# Reshaping a nanobody against a Streptomyces monooxygenase

The target, an antibiotic biosynthesis monooxygenase from Streptomyces: MEFIQIIDYETTQPEAVQALGERFRKEQEGVPGGPSRVMWLHDRDNPDRYVTLLEFPSYEEAMANSGRPEVQEFAARMTELCSREPVFSNCDLRERMER

The starting nanobody: QVQLQESGGGLVQPGGSLRLSCAASGSSFIIGAMGWYRQVPGKERELVATILITGTANFADSARGRFTISRGNAKNTVYLQMNNLKPEDTAVYYCWSIPESNPWRGTWGQGTQVTVSS

Predicted structure:
């Protein structure tokens, strides 16, 4: 079952977050695994709040991805840039509708 | 806050076997993945094996076929069975884990020494 990981965080350093994310994505080019889709969202009503949506083919692939050492290093750097502990929502995709 | 305690290391002859254990404590969260890394002095830690709460395991090439990994999820314990040990398997072996509810908060054990020597 397709799996959606939602990462809800706050940062006062969004440029540093963007740069870190871009560097990580370049380092992961050609590496198997990882999310099939990533969306980075900025909350219009709470200026420091950002949300990252990660799509994976399964919960198992998402957990295996998180267990990679380079992903754990990226996560540590991201956590340092957050002004609070990130909140994770781990969701099974129940329905997708497109118009 | 998850704390990890390894055991089972020691000195063994080439061709021998050891079983490493790691127990997680202090956790109120489901541990989504556990596993083992190893480190030779002067080198970076390298992956040995991982196991998900679903039972899915993954191995580094150097361990595949010689090592097995298993997990007692109710006890938050992971085991690494190492067979046909070689001198190049000599290292400090570290347990690690990540919680399901915040996979960015991986934790490490203190390490257990494995020495393979005549």
């Amino acid at each position: 079952m397709e799996f959606i990981q939602i990462i809800d965080y706050e940062t006062t350093q969004p440029e540093a977050v963007q740069a870190l994310g871009e560097r990580f994505r370049k380092e992961q080019e050609g590496v198997p695994g990882g999310p099939s889709r990533v969306m980075w969202l900025h909350d219009r009503d709470n200026p420091d709040r950002y949300v990252t949506l990660l799509e994976f083919p399964s919960y198992e692939e998402a957990m295996a991805n998180s267990g990679r050492p380079e992903v754990q290093e990226f996560a540590a750097r991201m956590t340092e840039l957050c002004s609070r502990e990130p909140v994770f929502s781990n969701c099974d995709l129940r329905e997708r509708m497109e118009r | 806050q998850v704390q990890l305690q390894e055991s089972g290391g020691g000195l063994v002859q080439p061709g021998g076997s050891l079983r490493l254990s790691c127990a997680a404590s202090g956790s109120s969260f489901i541990i989504g993945a556990m596993g083992w890394y190893r480190q030779v002095p002067g080198k970076e830690r390298e992956l040995v094996a991982t196991i998900l709460i679903t039972g899915t395991a993954n191995f580094a090439d150097s361990a595949r076929g010689r090592f097995t990994i298993s997990r007692g999820n109710a006890k938050n314990t992971v085991y690494l069975q190492m067979n046909n040990l070689k001198p190049e398997d000599t290292a400090v072996y570290y347990c690690w884990s990540i919680p399901e509810s915040n996979p960015w908060r991986g934790t490490w054990g203190q390490g257990t020494q494995v020495t393979v020597s005549s």

The site spanned a helical stretch of the target from Tyr59 to Thr79, neighbouring strands bearing Ile7, Phe88 and Asn90, and a loop holding Glu85 and Pro86. Residues are numbered sequentially along each chain, not by an antibody scheme.

Nothing was measured: every structure and outcome here came from computer prediction. Each trial altered the template, meaning the best nanobody so far, and was compared with it.

## 1. Positions 104 and 106

We began in CDR3, changing tryptophan 104 to leucine and glycine 106 to phenylalanine. Predicted affinity fell. Trp104 had rested against the target's Ile7, Ala75, Met78, Pro86 and Phe88, while the Gly106 backbone hydrogen-bonded to the target's Gln72. The variant could not be placed reliably, and this trial alone could not separate the two substitutions.

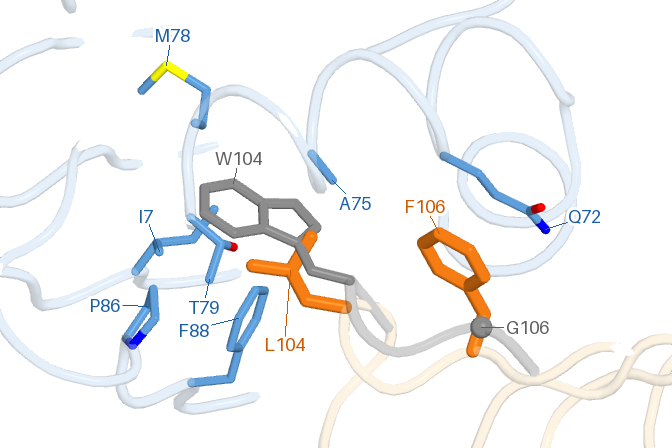
Tryptophan 104 to leucine and glycine 106 to phenylalanine near the target's Gln72, Met78 and Phe88, with old side chains gray, new ones orange and target residues blue. These views use one predicted model apiece and draw its polar contacts as dashes; the text counts only contacts that most of the models share.

## 2. Position 103

Changing proline 103 to alanine left predicted binding essentially unchanged. Alanine kept the backbone hydrogen bond to the target's Gln72 but lost proline's contact with Phe88, which therefore seemed dispensable. The template stayed.

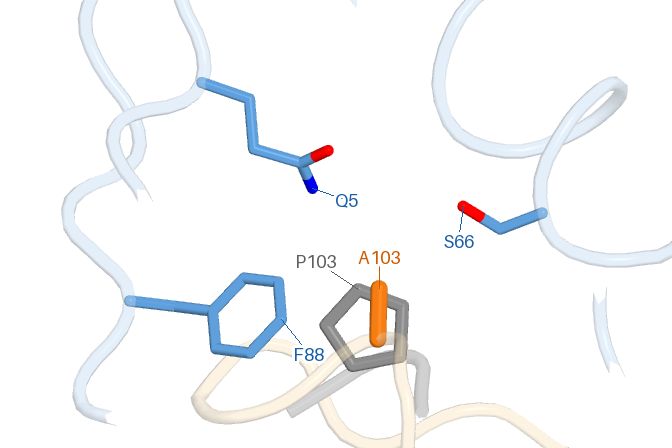
Proline 103 to alanine, with the target's Gln5, Ser66 and Phe88.

## 3. Position 105

Arginine 105 to leucine made little difference to predicted affinity. The salt bridge to the target's Glu85 disappeared, and leucine only grazed Glu85 and Gln72. Such charge pairs often gain little over contact with water, which may explain the tolerance. Arginine remained.

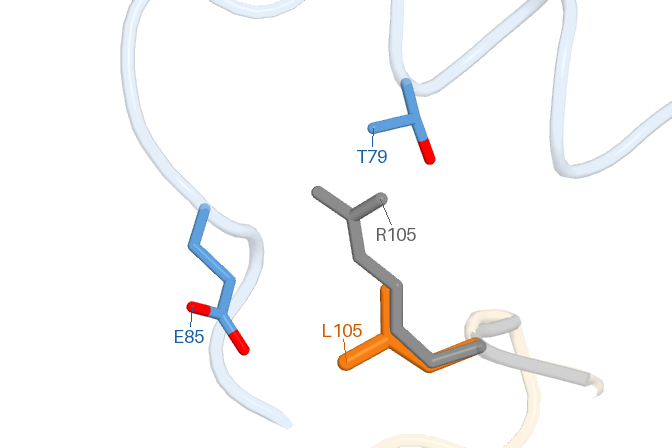
Arginine 105 to leucine, with the target's Thr79 and Glu85.

## 4. Position 106

With glycine 106 to leucine, predicted binding held steady. A backbone hydrogen bond to the target's Gln72 gave way to side-chain packing on the same residue, apparently an even trade, and the template was retained.

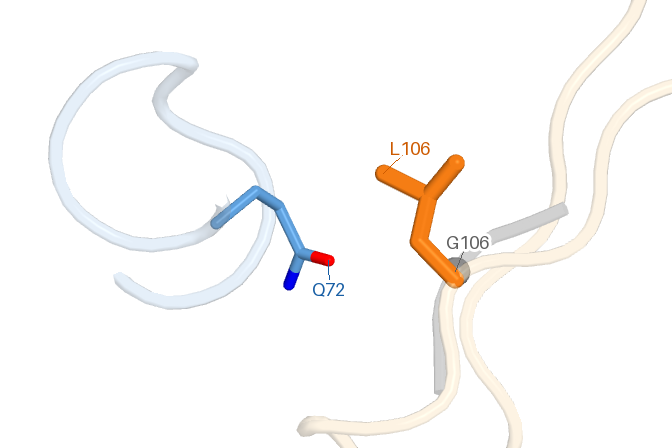
Glycine 106 to leucine, beside the target's Gln72.

## 5. Position 100

Glutamate 100 to tyrosine came out about level by the score. Glutamate had touched and hydrogen-bonded to the target's Tyr59, with a backbone hydrogen bond to Asn90. Tyrosine preserved only the Tyr59 packing; perhaps its ring compensated for the missing bonds. It was not adopted.

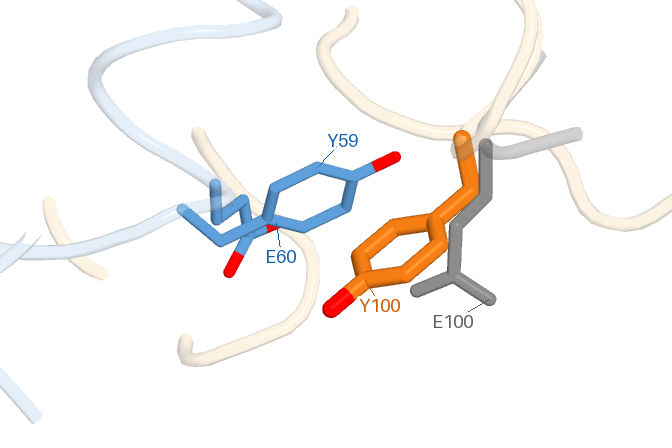
Glutamate 100 to tyrosine near the target's Tyr59 and Glu60, with the old binder laid onto the new pose.

## 6. Position 104

Tryptophan 104 to leucine, now on its own, was predicted to weaken binding. No dependable pose emerged. Leucine is hydrophobic too, but probably cannot span the target's nonpolar patch from Ile7 to Phe88 as the broad indole did. This substitution could thus have accounted for the loss in trial 1.

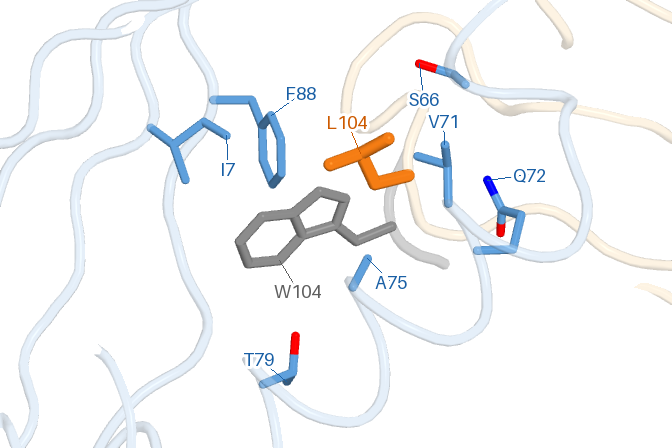
Tryptophan 104 to leucine, with target residues including Ile7, Ala75 and Phe88.

## 7. Position 52

In CDR2, leucine 52 to lysine reduced predicted binding. Leucine had lain against the target's Glu60, so a positive charge might have seemed complementary. The pose was uncertain, however, and established no salt bridge. Nonpolar packing may have suited this spot better.

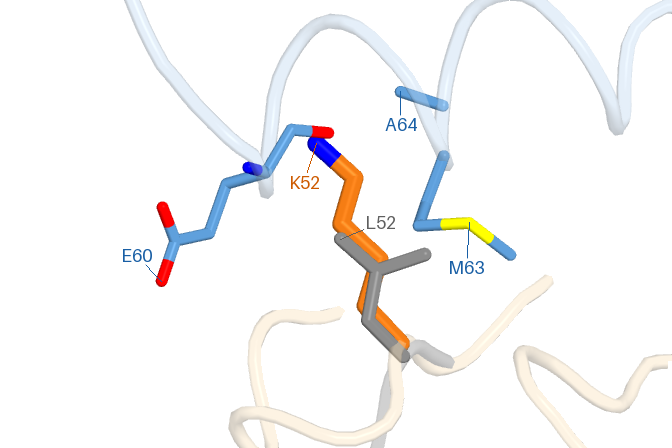
Leucine 52 to lysine near the target's Glu60, Met63 and Ala64, with the variant laid onto the earlier design's pose.

## 8. Position 104

When we changed tryptophan 104 to valine, predicted affinity dropped. Again the binder's placement was doubtful. Valine is smaller still than leucine, consistent with the target's hydrophobic patch needing a large side chain.

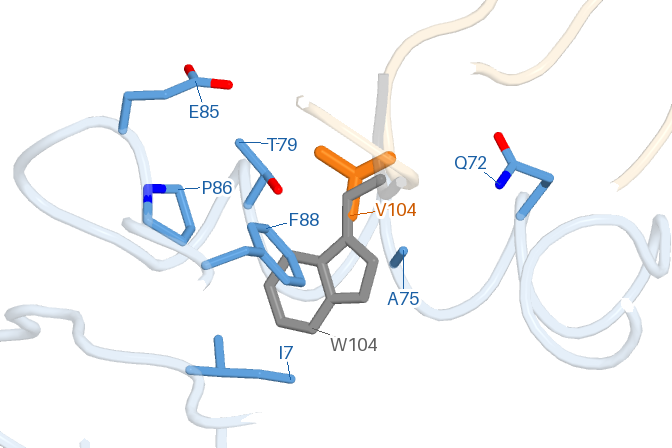
Tryptophan 104 to valine, with target residues including Ile7, Pro86 and Phe88.

## 9. Positions 32 and 54

Glycine 32 to methionine in CDR1, with threonine 54 to serine in CDR2, was inferior by the score. Gly32 had only brushed the target's Tyr59 and Met63, and Thr54 had leaned on Tyr59. Crowding by methionine or loss of threonine's methyl group might have been responsible, but no trustworthy pose was available to check.

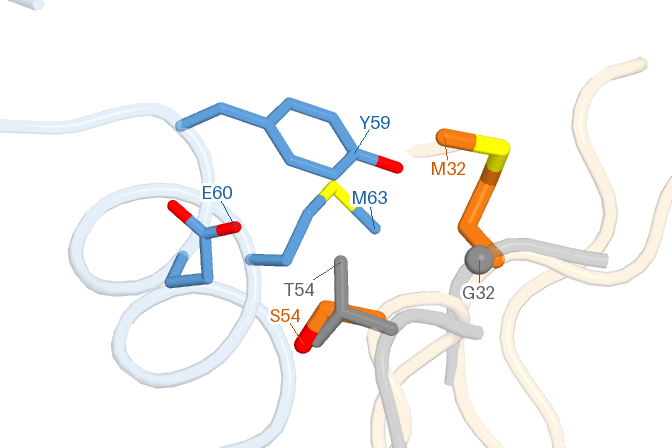
Glycine 32 to methionine and threonine 54 to serine near the target's Tyr59, Glu60 and Met63, with the variant laid onto the earlier design's pose.

## 10. Position 103

Proline 103 to glycine sent predicted affinity sharply down, and the pose became unreliable. Since alanine had given up the contact with the target's Phe88 harmlessly, the likelier cause was flexibility. Proline and alanine both restrain the backbone more than glycine, and may have kept neighbouring Trp104 in position.

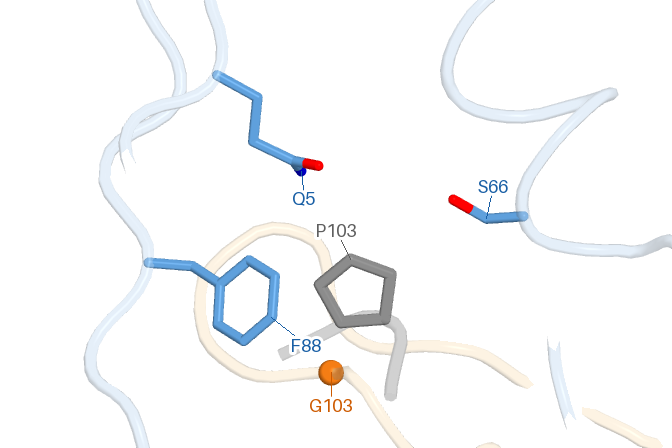
Proline 103 to glycine, with the target's Gln5, Ser66 and Phe88.

## 11. Position 33

Alanine 33 to valine, in CDR1, was predicted to strengthen binding. Alanine had scarcely reached the target's Met63, whereas valine packed against it. The extra methyl groups plausibly filled a gap beside that nonpolar side chain. This variant became the template.

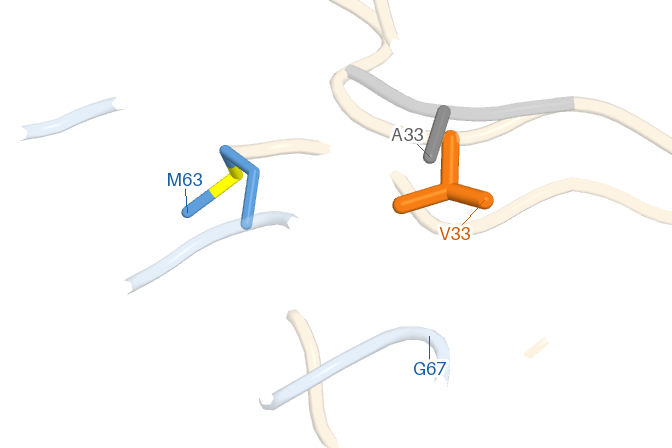
Alanine 33 to valine, with the target's Met63 and Gly67.

## 12. Position 106

Glycine 106 to glutamine raised predicted affinity greatly. In the current template, glycine hardly met the target's Gln72. Glutamine packed on it, and the binder's Pro103 gained contact with the target's Ser66. A long polar side chain may have suited this polar neighbour, although no hydrogen bond between them appeared. Gln106 was carried forward.

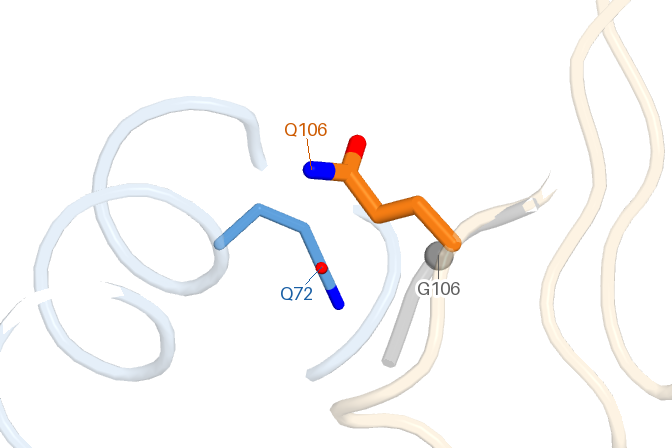
Glycine 106 to glutamine, beside the target's Gln72.

## 13. Positions 32 and 56

Next came glycine 32 to alanine and threonine 56 to arginine, and predicted binding was improved. Ala32 settled against the target's Met63. In CDR2, Thr56 had hydrogen-bonded to the target's Glu60; arginine packed on it and formed salt bridges with both Glu60 and Glu61. Either substitution could have helped, and both joined the template.

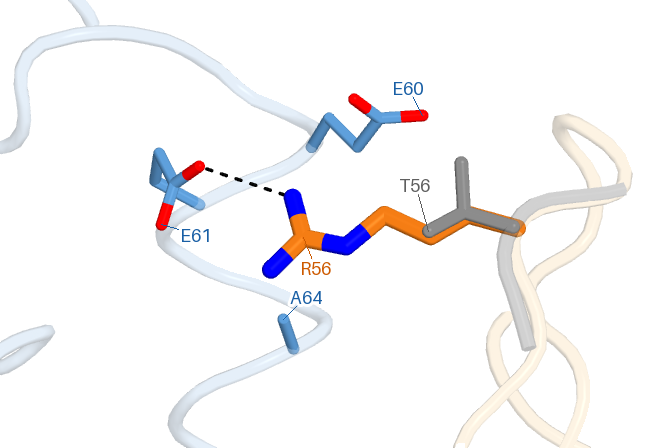
Threonine 56 to arginine, with the target's Glu60, Glu61 and Ala64.

## 14. Position 106

Glutamine 106 to leucine was far inferior by the score. Leucine still packed on the target's Gln72, so local contacts did not explain the drop. Elsewhere, the binder's Ala32 gained contact with the target's Tyr59, while Thr54 and Arg56 lost their hold on its Glu60, suggesting a shifted pose. Leucine had also offered nothing over glycine in trial 4, so glutamine's polar amide probably mattered. It stayed.

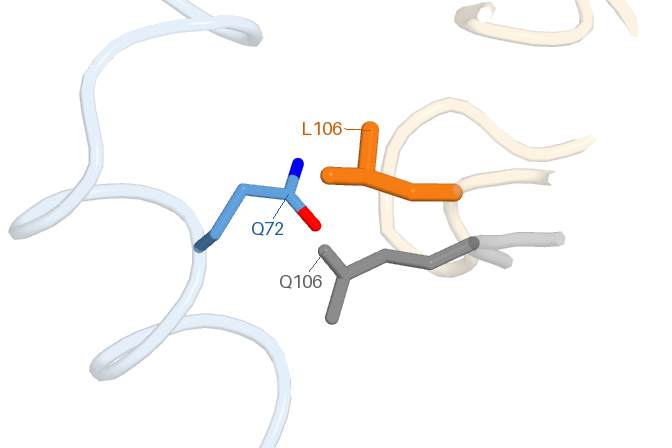
Glutamine 106 to leucine, beside the target's Gln72.

## 15. Positions 54 and 101

Threonine 54 to tyrosine, together with serine 101 to tyrosine, left predicted affinity about where it was. Tyr54 exchanged threonine's hydrogen bond and packing with the target's Glu60 for packing on Tyr59, and the binder's Arg56 lost its Glu60 salt bridge. Tyr101, like serine, only skimmed the target's Phe88 and Asn90. Gains and losses may have cancelled, and neither substitution was kept.

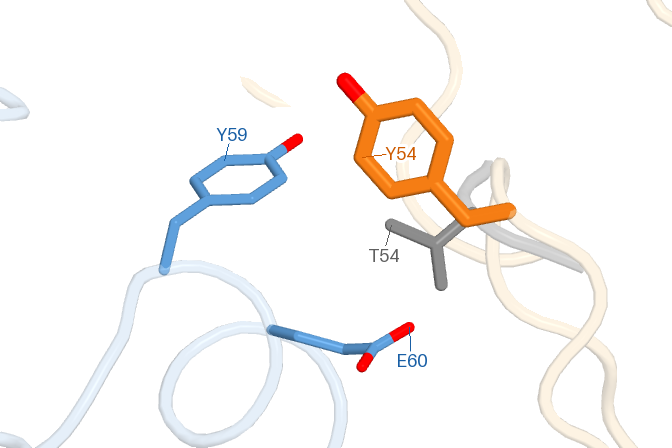
Threonine 54 to tyrosine, with the target's Tyr59 and Glu60.

## 16. Positions 32 and 104

Alanine 32 to leucine, with tryptophan 104 to methionine, was predicted to weaken binding severely. Leu32 touched the target's Tyr59 as well as Met63. Met104 kept the target's Ala75 and Phe88 but lost Ile7, Met78 and Pro86, and the binder's Glu100 lost its Tyr59 packing and its backbone bond to Asn90. Earlier trials made losing tryptophan the likely cause, though Leu32 may have contributed.

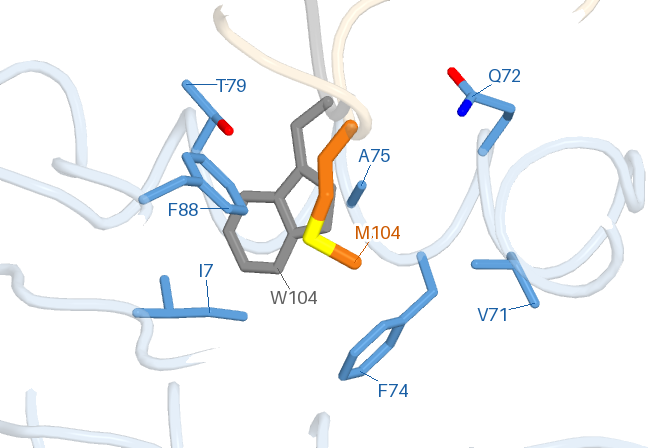
Tryptophan 104 to methionine, with target residues including Ile7, Ala75 and Phe88.

## What the target wants from a binder

The best design came from trial 13. It carried Ala32, Val33, Arg56 and Gln106, had a confidently modelled interface, and far exceeded the starting nanobody in predicted binding.

Its sequence: QVQLQESGGGLVQPGGSLRLSCAASGSSFIIAVMGWYRQVPGKERELVATILITGRANFADSARGRFTISRGNAKNTVYLQMNNLKPEDTAVYYCWSIPESNPWRQTWGQGTQVTVSS

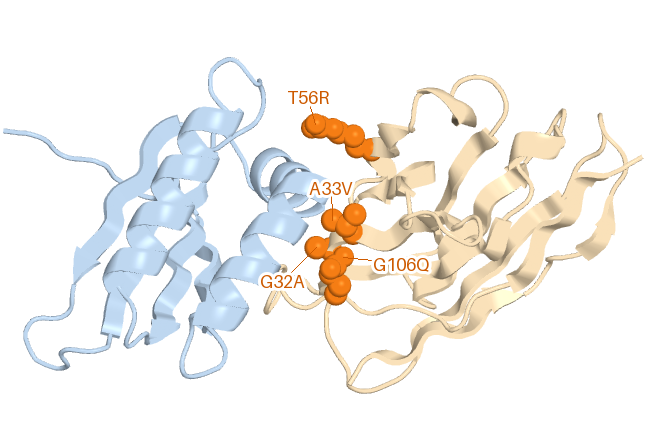
The whole final complex, with the target pale blue, the binder pale orange and side chains that differ from the start as orange spheres.

The predictions favored tryptophan at binder position 104, covering the target's Ile7, Ala75, Met78, Pro86 and Phe88, with proline or alanine just before it. They favored glutamine at 106 against the target's Gln72, and valine at 33 against its Met63. Alanine at 32 beside that methionine and arginine at 56 facing the target's Glu60 and Glu61 were supported only as a pair. The binder's charged residues at 100 and 105 appeared replaceable.

The predictions argued against smaller side chains at 104, glycine at 103, lysine in place of Leu52, and leucine in place of Gln106. Larger residues at 32 were suspect but never tested alone. Overall, the modelled site preferred a broad aromatic anchor on a restrained loop, compact nonpolar packing at the target's Met63, and a polar partner for its Gln72.